# Reshaping a minibinder for a NUDIX hydrolase

The target was a NUDIX hydrolase from Actinomycetes, possibly a single domain of it.

Target sequence: MIEGDDVGWRAGPVPPGMPVVRVDGWLVDYAGRVLLHDHGDGIYRLPGGTPDGADTDVIATLRRHVLADARVTIAEAVHLGYEATGEPAQPKALISMVGRIGEILPCRDDAPGHRHARRLLTSLDAAPALLGRRAFGAQQAVAAALLAESRWDLPACSPLAFTTYAD

Starting minibinder: DEFEEFYEEIFDKDAFDVIEDIFKNIDYGDFKEIYKVLKALIDYLTKVKGVDREDAINIVIALLDYFNEKRDE

This is the structural model for those sequences.
């Protein structure tokens, strides 16, 4: 079950042989805020995307999509876990990573409507509800916060800056 | 059971019984409650049991995952 029931998420590595179909990132800034795509109409997503054959590893997949779609660089990223999706007999992995944001580059100025997916910086506390993830999302967010604090000394539990859009 | 025996060695039997009771009653949808519990367990593992901090984080995340799955049974 994928809809509203994220029972497949596991901390730890993807089982051998399970195809990876998406890599998402809990990307945390200097102030301890996580980056979400705001698609409008109450739809928020973690940045990320599908691997392609040119990607050398899952971090490369994440870096490519995040730079292309959010204009954000990633200084460092580590594996957080995965969730199984698709048919139960042939599950596929959605990898979750936690990462430290490097730079938030300016948005392109080429069109007035280029804001179809805005860049929201918010607390890890608030993110699961925005993402539409219940208990499962809170567990991921807490795990991301703990790793971000431990690895990068980021104030991920209590951000030092307000929720804002990065434009 | 093999998982529980493993964790009973890490935490010892009496402490693990307390931990099990805590996870039985925790709100798995509450970021702040989960964070406080895991942070306290990490502090216990590092300060009392001498576990490296990154190892302690991995241990408590796996423990959270285990009890969340167990409570669904």
């Amino acid at each position: 079950m994928i809809e509203g029931d994220d029972v497949g998420w596991r901390a730890g590595p993807v089982p051998p042989g399970m195809p990876v179909v998406r890599v998402d990132g809990w990307l945390v800034d200097y102030a301890g805020r996580v980056l979400l795509h705001d698609h409008g109409d109450g739809i928020y997503r973690l940045p990320g995307g599908t691997p392609d054959g040119a990607d050398t590893d899952v971090i490369a997949t994440l870096r490519r999509h995040v730079l292309a779609d959010a204009r954000v660089t990633i200084a460092e990223a580590v594996h957080l876990g995965y969730e199984a999706t698709g048919e139960p007999a042939q599950p596929k992995a959605l990898i979750s990573m936690v990462g430290r944001i490097g730079e938030i580059l300016p948005c392109r100025d080429d069109a007035p409507g280029h804001r179809h997916a805005r860049r929201l910086l918010t607390s890890l506390d608030a993110a699961p509800a925005l993402l539409g993830r219940r208990a499962f999302g809170a567990q991921q967010a807490v795990a991301a916060a703990l790793l971000a604090e431990s690895r990068w000394d980021l104030p991920a539990c209590s951000p030092l800056a307000f929720t804002t859009y990065a434009d | 059971d093999e998982f529980e025996e493993f964790y009973e060695e890490i935490f010892d039997k009496d402490a693990f019984d307390v931990i099990e009771d805590i996870f039985k009653n925790i709100d798995y949808g509450d970021f702040k409650e989960i964070y406080k519990v895991l942070k306290a367990l990490i502090d216990y593992l590092t300060k009392v049991k001498g576990v490296d901090r990154e190892d302690a984080i991995n241990i408590v995340i796996a423990l959270l995952d285990y009890f969340n799955e167990k409570r669904d049974e």

All structures and effects on binding described here were inferred from computer predictions, not measured.

## The binder's third helix

Round 1 put tryptophan in place of Tyr35, on the binder's third helix, and its predicted effect was to reduce binding relative to the parent, the best design so far. Tyrosine had rested against the target's Val142, Leu146 and Cys157 while hydrogen bonding to Glu149. Tryptophan kept the nonpolar contacts but lost Glu149, suggesting that the hydroxyl mattered more than a larger ring. The starting design remained the parent.

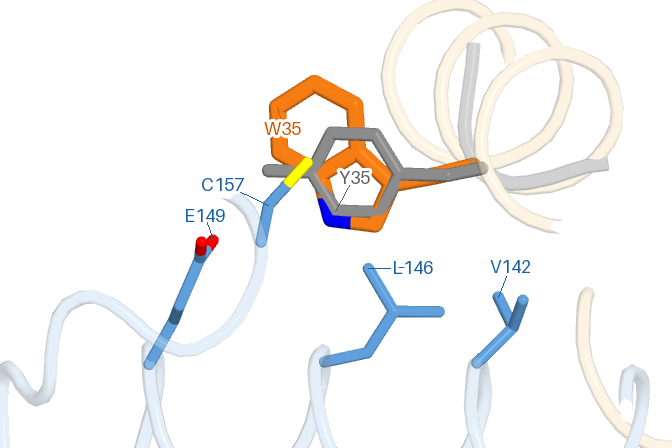
Tryptophan (new, orange) in place of Tyr35 (old, gray), with the target's Val142, Leu146, Glu149 and Cys157 in blue. Only one of the repeated predictions is pictured each time, with dashes for its possible hydrogen bonds; the text follows the consensus of the predictions, so the two can differ.

Round 2 combined tryptophan in place of loop residue Tyr28, glutamate in place of Lys32 and asparagine in place of Lys39. The modelled bond with the target was weaker than the parent's. Trp28 settled against the target's Gln139, but Glu32 lost lysine's faint contact with the target's Asp125, and Asn39 gave up a salt bridge to Glu149. Removing positive charge near these acidic residues may have been costly, though no substitution was tested alone. None was kept.

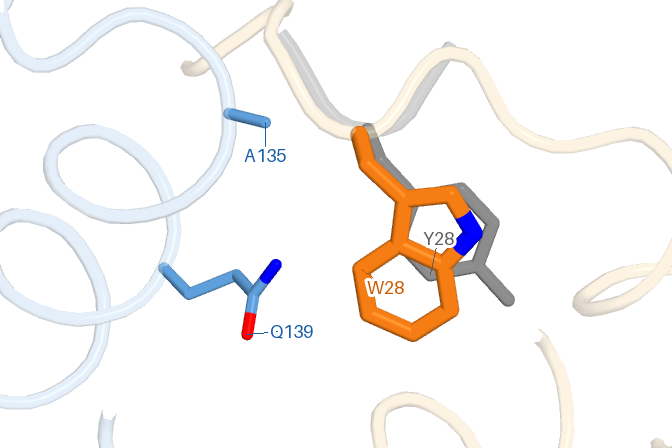
Tryptophan in place of Tyr28, with the target's Ala135 and Gln139.

For round 3, with lysine in place of Tyr35, the computed result was weaker binding. Lysine formed a salt bridge with the target's Glu149 and still lay along Val142 and Leu146, but it lost Cys157. A polar link alone was apparently not enough, perhaps because a flexible chain covers this surface less well than a ring. Tyrosine stayed.

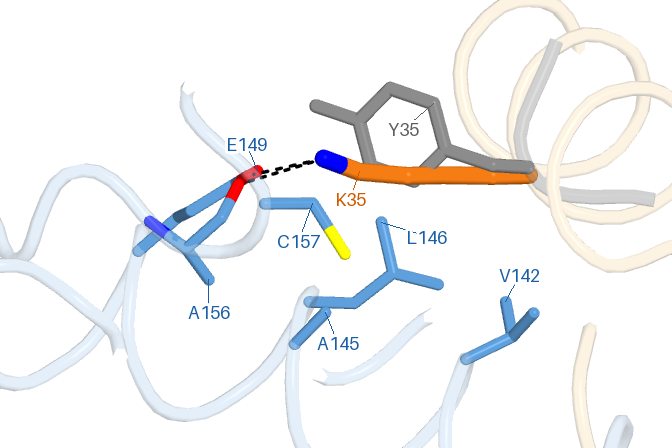
Lysine in place of Tyr35, with the target's Val142, Leu146, Glu149 and Cys157.

Round 4 put asparagine in place of Ile34, and this was predicted to reduce binding sharply. Both side chains touched the target's Val142, but an amide against a nonpolar surface sheds water without gaining hydrogen bonds in return, a likely reason for the loss. The binder's neighbouring Tyr35 also slipped off Val142. The substitution was dropped.

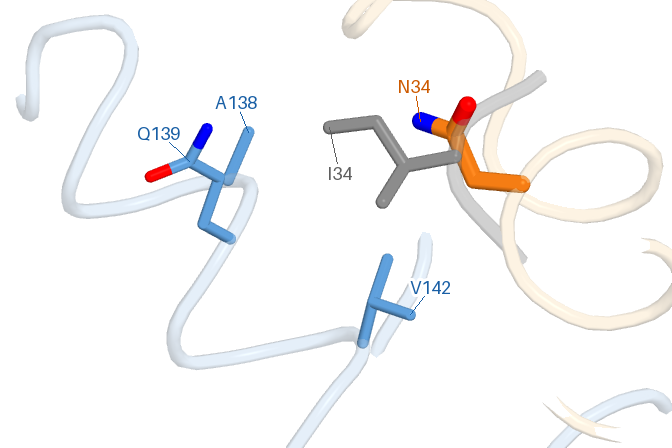
Asparagine in place of Ile34, with the target's Ala138, Gln139 and Val142.

Round 5 introduced leucine in place of both Phe31 and Tyr35, with aspartate in place of Glu69 on the fourth helix. The variant was expected to hold the target less firmly than the parent. Leu31 lost the target's Leu124 and Ala141, Leu35 lost Val142 and Glu149, and the shorter Asp69 no longer formed a salt bridge with the target's Arg10. Any of these losses could have contributed, and the parent was retained.

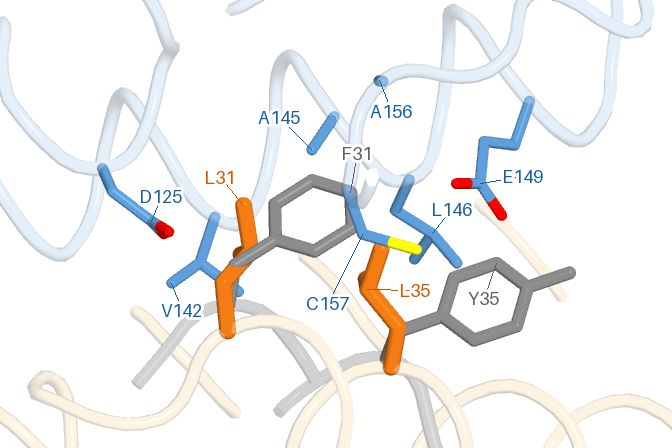
Leucine in place of Phe31 and Tyr35, with the old binder overlaid on the new pose and the target's Asp125, Val142, Leu146 and Glu149 drawn.

Round 6 used valine in place of Ile34, phenylalanine in place of Tyr35 and tyrosine in place of Glu54, on the fourth helix. The computed outcome was much weaker binding. Val34 still met the target's Val142, but Phe35 moved off it and had no hydroxyl to offer Glu149. Tyr54 touched the target's Arg151 without glutamate's salt bridge. The damage could not be assigned to one substitution, and all were discarded.

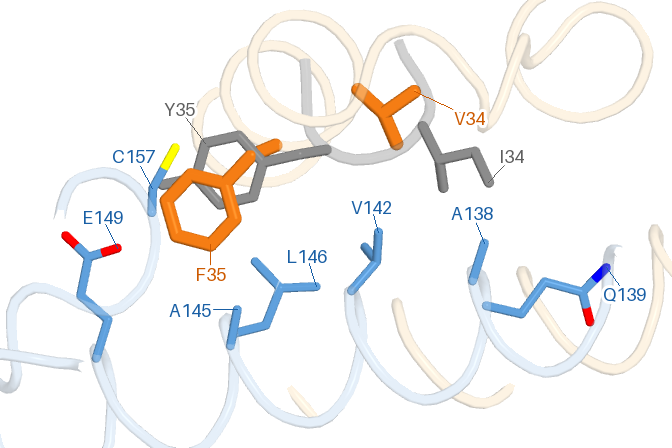
Phenylalanine in place of Tyr35 and valine in place of Ile34, with the target's Val142, Leu146 and Glu149.

Round 7 placed glutamine at Gly29, methionine at Tyr35 and lysine at Arg71, with the predicted effect of reducing binding. The binder's positions 29 and 71 had only grazed the target and now made no steady contact. Met35 lay against the target's Ala145, Leu146 and Cys157 but lost Val142 and Glu149, which made it the likeliest cause, though not an isolated one. The starting design was still the parent.

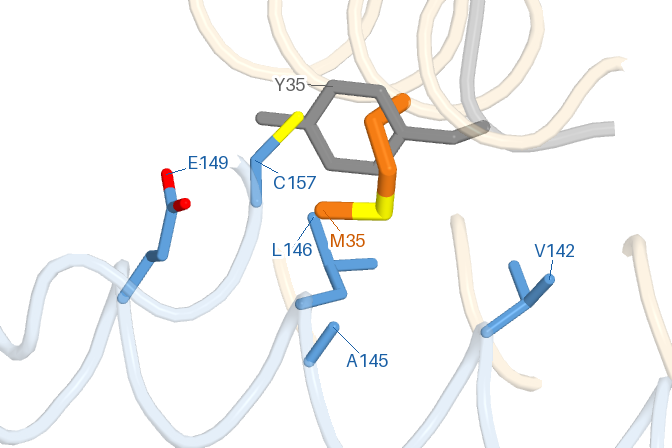
Methionine in place of Tyr35, with the target's Val142, Ala145, Leu146, Glu149 and Cys157.

## The hydrophobic centre

In round 8, with valine in place of Ile57 on the fourth helix, the modelled bond with the target was stronger than the parent's. Valine kept isoleucine's contacts with the target's Leu146 and Leu147. Farther along, the binder's Ile61 gained the target's Leu147, and its Asp65 met the target's Arg10 and Ala11. Removing a methyl group may have let the helix sit closer. This variant became the parent.

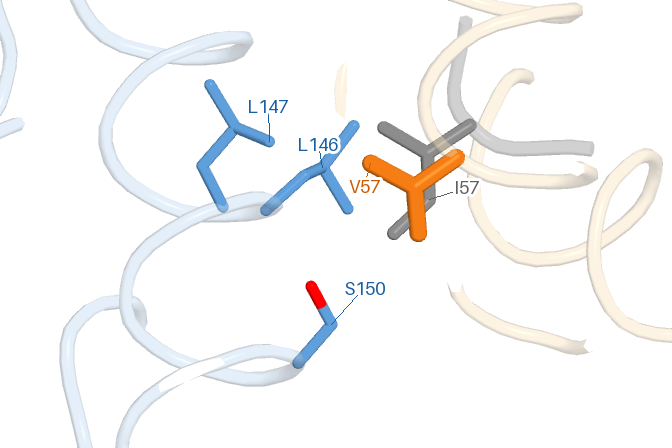
Valine in place of Ile57, with the target's Leu146, Leu147 and Ser150.

Round 9 combined methionine in place of Phe31, valine in place of Leu64 and aspartate in place of Glu69, and the calculation gave weaker binding. Met31 covered much of phenylalanine's site, Val64 still touched the target's Gln139, and Asp69 kept the salt bridge to Arg10. However, the binder's Ile34 lost the target's Ala138, its Tyr35 lost Val142, and its Asp65 lost a salt bridge to Arg10. The fit seemed to have loosened indirectly, and nothing was carried forward.

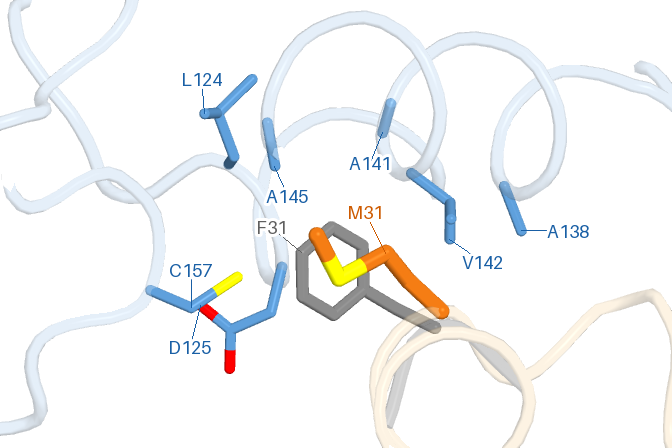
Methionine in place of Phe31, with the target's Leu124, Asp125, Ala141 and Val142.

Round 10 tested valine in place of Ile34 alone, and its predicted effect was to reduce binding. In this parent, isoleucine reached both Ala138 and Val142 of the target, whereas valine reached only Val142. The binder's Lys32 also lost its salt bridge to the target's Asp125. The same trimming that helped at position 57 probably left a gap here, so isoleucine stayed.

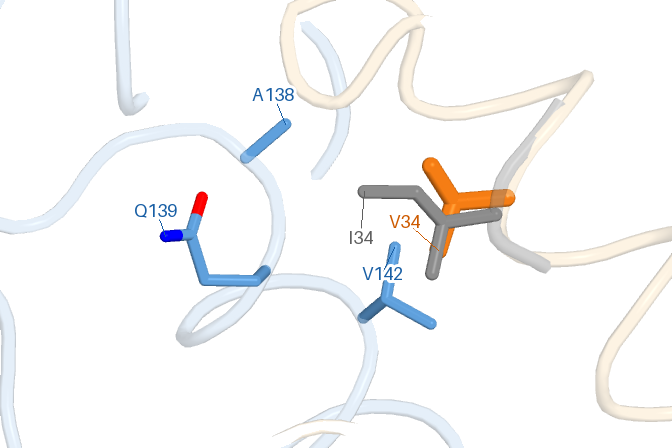
Valine in place of Ile34, with the target's Ala138, Gln139 and Val142.

## The edges of the interface

Round 11 brought asparagine in place of Glu54, leucine in place of Val60 and histidine in place of Asp65, all on the fourth helix. The predicted bond was far weaker than the parent's. Asn54 gained a hydrogen bond to the target's Ser150, while Leu60 made no steady contact. His65 bonded to the backbone of the target's Trp9, giving up aspartate's links to Arg10's charge and Ala11's backbone. The binder's Asn68 also lost its hydrogen bond to the target's Gln139. This mix of gains and losses did not clearly explain so large a drop, and the parent stood.

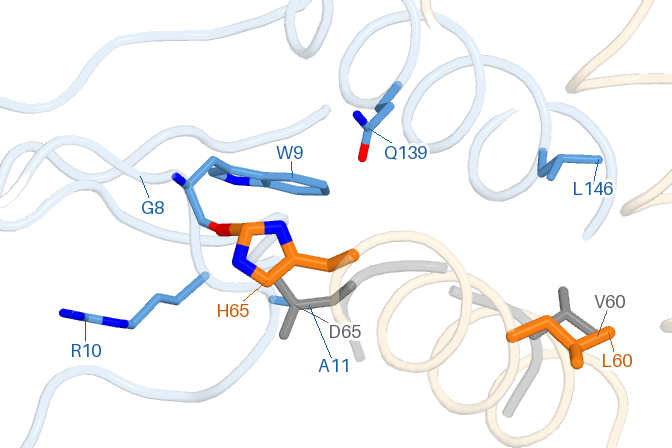
Histidine in place of Asp65 and leucine in place of Val60, with the target's Trp9, Arg10, Ala11 and Leu146.

For round 12, with glutamine in place of Glu69, computed binding was essentially unaltered. The salt bridge to the target's Arg10 gave way to simple contact with it and a hydrogen bond to the backbone of Trp9. A negative charge therefore seemed dispensable here. The substitution was not adopted.

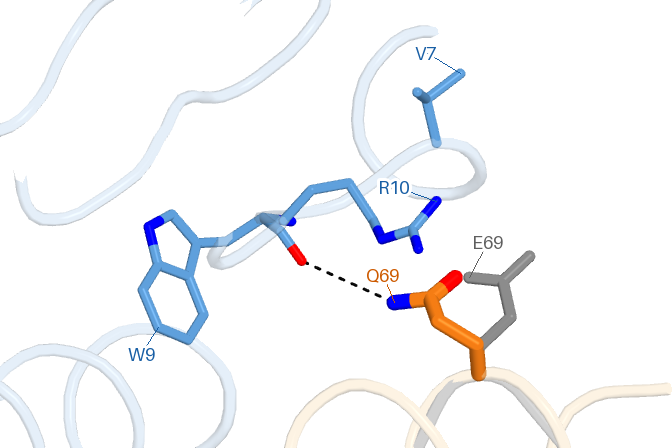
Glutamine in place of Glu69, with the target's Val7, Trp9 and Arg10.

Round 13 put serine in place of Asp30, in the loop before the third helix, and did essentially nothing to predicted binding. Both side chains only brushed the target's Ala138, so there was probably little to gain or lose. The parent was unchanged.

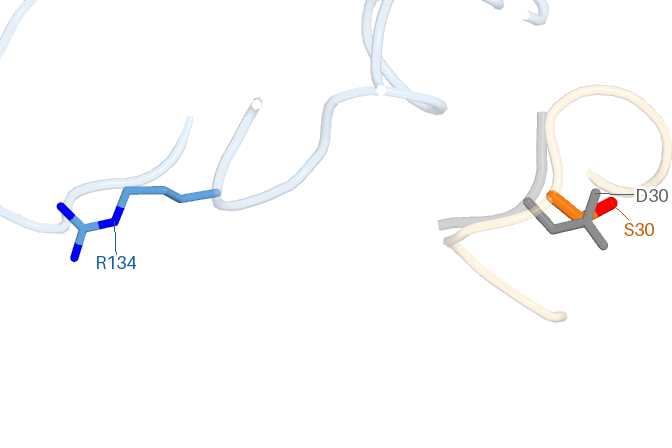
Serine in place of Asp30, with the target's Arg134.

## Around the target's Asp125

In round 14, with isoleucine in place of Phe31, the modelled bond was weaker than the parent's. Isoleucine picked up the target's Pro128 and Ala138 but lost Leu124, Ala141 and Ala145. As in round 9, the binder's Ile34 and Tyr35 came away from the target's Ala138 and Val142, respectively. A flat ring appeared to fill this site better than an aliphatic chain, and phenylalanine was kept.

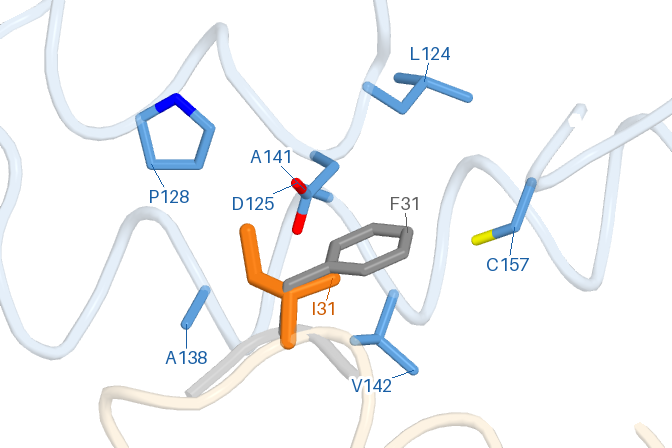
Isoleucine in place of Phe31, with the target's Leu124, Asp125, Pro128, Ala141 and Val142.

Round 15 used arginine in place of Lys32, and the calculation showed about the same binding. Arginine preserved the salt bridge to the target's Asp125 and added a hydrogen bond to the backbone of Cys157, while the binder's Phe31 and Tyr35 gave up a little packing. Either positive residue seemed to serve, and lysine remained.

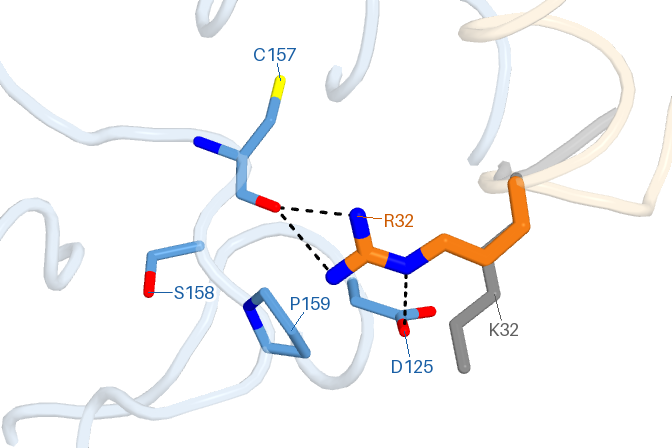
Arginine in place of Lys32, with the target's Asp125, Cys157, Ser158 and Pro159.

## Near the target's Glu149, Arg151 and Arg10

Round 16 combined glutamine in place of Gly29, phenylalanine in place of Tyr35 and tryptophan in place of Glu54. The predicted effect was to reduce binding. Gln29 stayed peripheral, and Trp54 spread over the target's Leu147, Ser150 and Arg151, where glutamate had made only glancing contact. Phe35 retained the nonpolar contacts but lost the target's Glu149. The missing hydroxyl was a plausible cause, though it was not tested alone, and the variant was set aside.

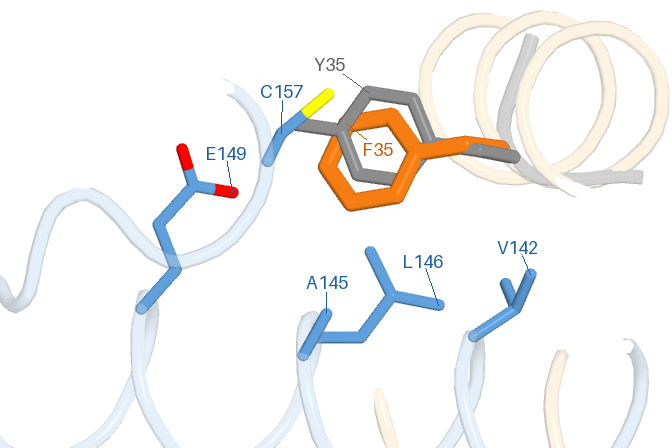
Phenylalanine in place of Tyr35, with the target's Val142, Leu146, Glu149 and Cys157.

Round 17 introduced arginine in place of both Glu54 and Glu69, with serine in place of Asp65. The modelled bond with the target was stronger than the parent's. Ser65 hydrogen bonded to the backbone of the target's Trp9 and Ala11, Arg69 also bonded to Trp9's backbone, and the binder's Ile61 gained contact with Trp9. A small serine may have let the helix nestle against this loop. Yet the salt bridges to the target's Arg10 were gone, and the binder's Arg54 and Arg69 lay against the target's Arg151 and Arg10, respectively, despite their like charges. Arginines can stack, but the contacts did not fully explain the gain or single out a substitution. All three were kept.

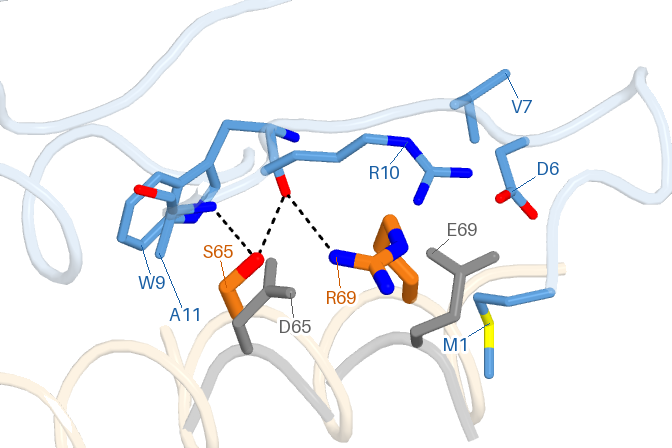
Serine in place of Asp65 and arginine in place of Glu69, with the target's Trp9, Arg10 and Ala11.

## What the target asks of a binder

The round 17 design, carrying Arg54, Val57, Ser65 and Arg69, was the best overall. It had a confidently modelled interface and was predicted to bind far better than the start.

Final sequence: DEFEEFYEEIFDKDAFDVIEDIFKNIDYGDFKEIYKVLKALIDYLTKVKGVDRRDAVNIVIALLSYFNRKRDE

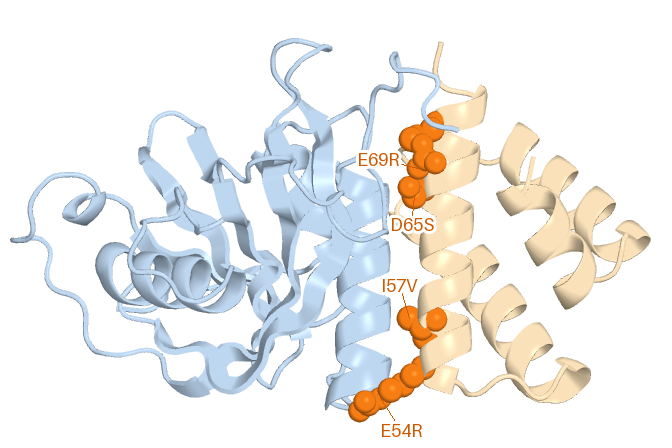
The final complex, with the target pale blue, the binder pale orange and the side chains that differ from the start as orange spheres.

The predictions favored a closely fitted hydrophobic centre on the binder's third helix: phenylalanine at 31 against the target's Leu124, Ala141 and Val142, isoleucine at 34 against Ala138 and Val142, and tyrosine at 35 to cover Val142 and Leu146 while hydrogen bonding to Glu149. Around these, the binder's Leu38 and Ile42 met the target's Leu146, and positive residues at 32 and 39 paired with its Asp125 and Glu149.

On the fourth helix, the predictions favored the smaller valine at 57, with Ile61, Leu64 and Asn68 continuing the contact surface. Serine at 65 and arginine at 69, both bonding to the backbone of the target's Trp9 loop, were favored as a set with arginine at 54. Acidic partners for the target's arginines were not required.

The changes to avoid, by these predictions, were an aliphatic residue at 31, a polar or shorter one at 34, and any of the tested replacements for Tyr35.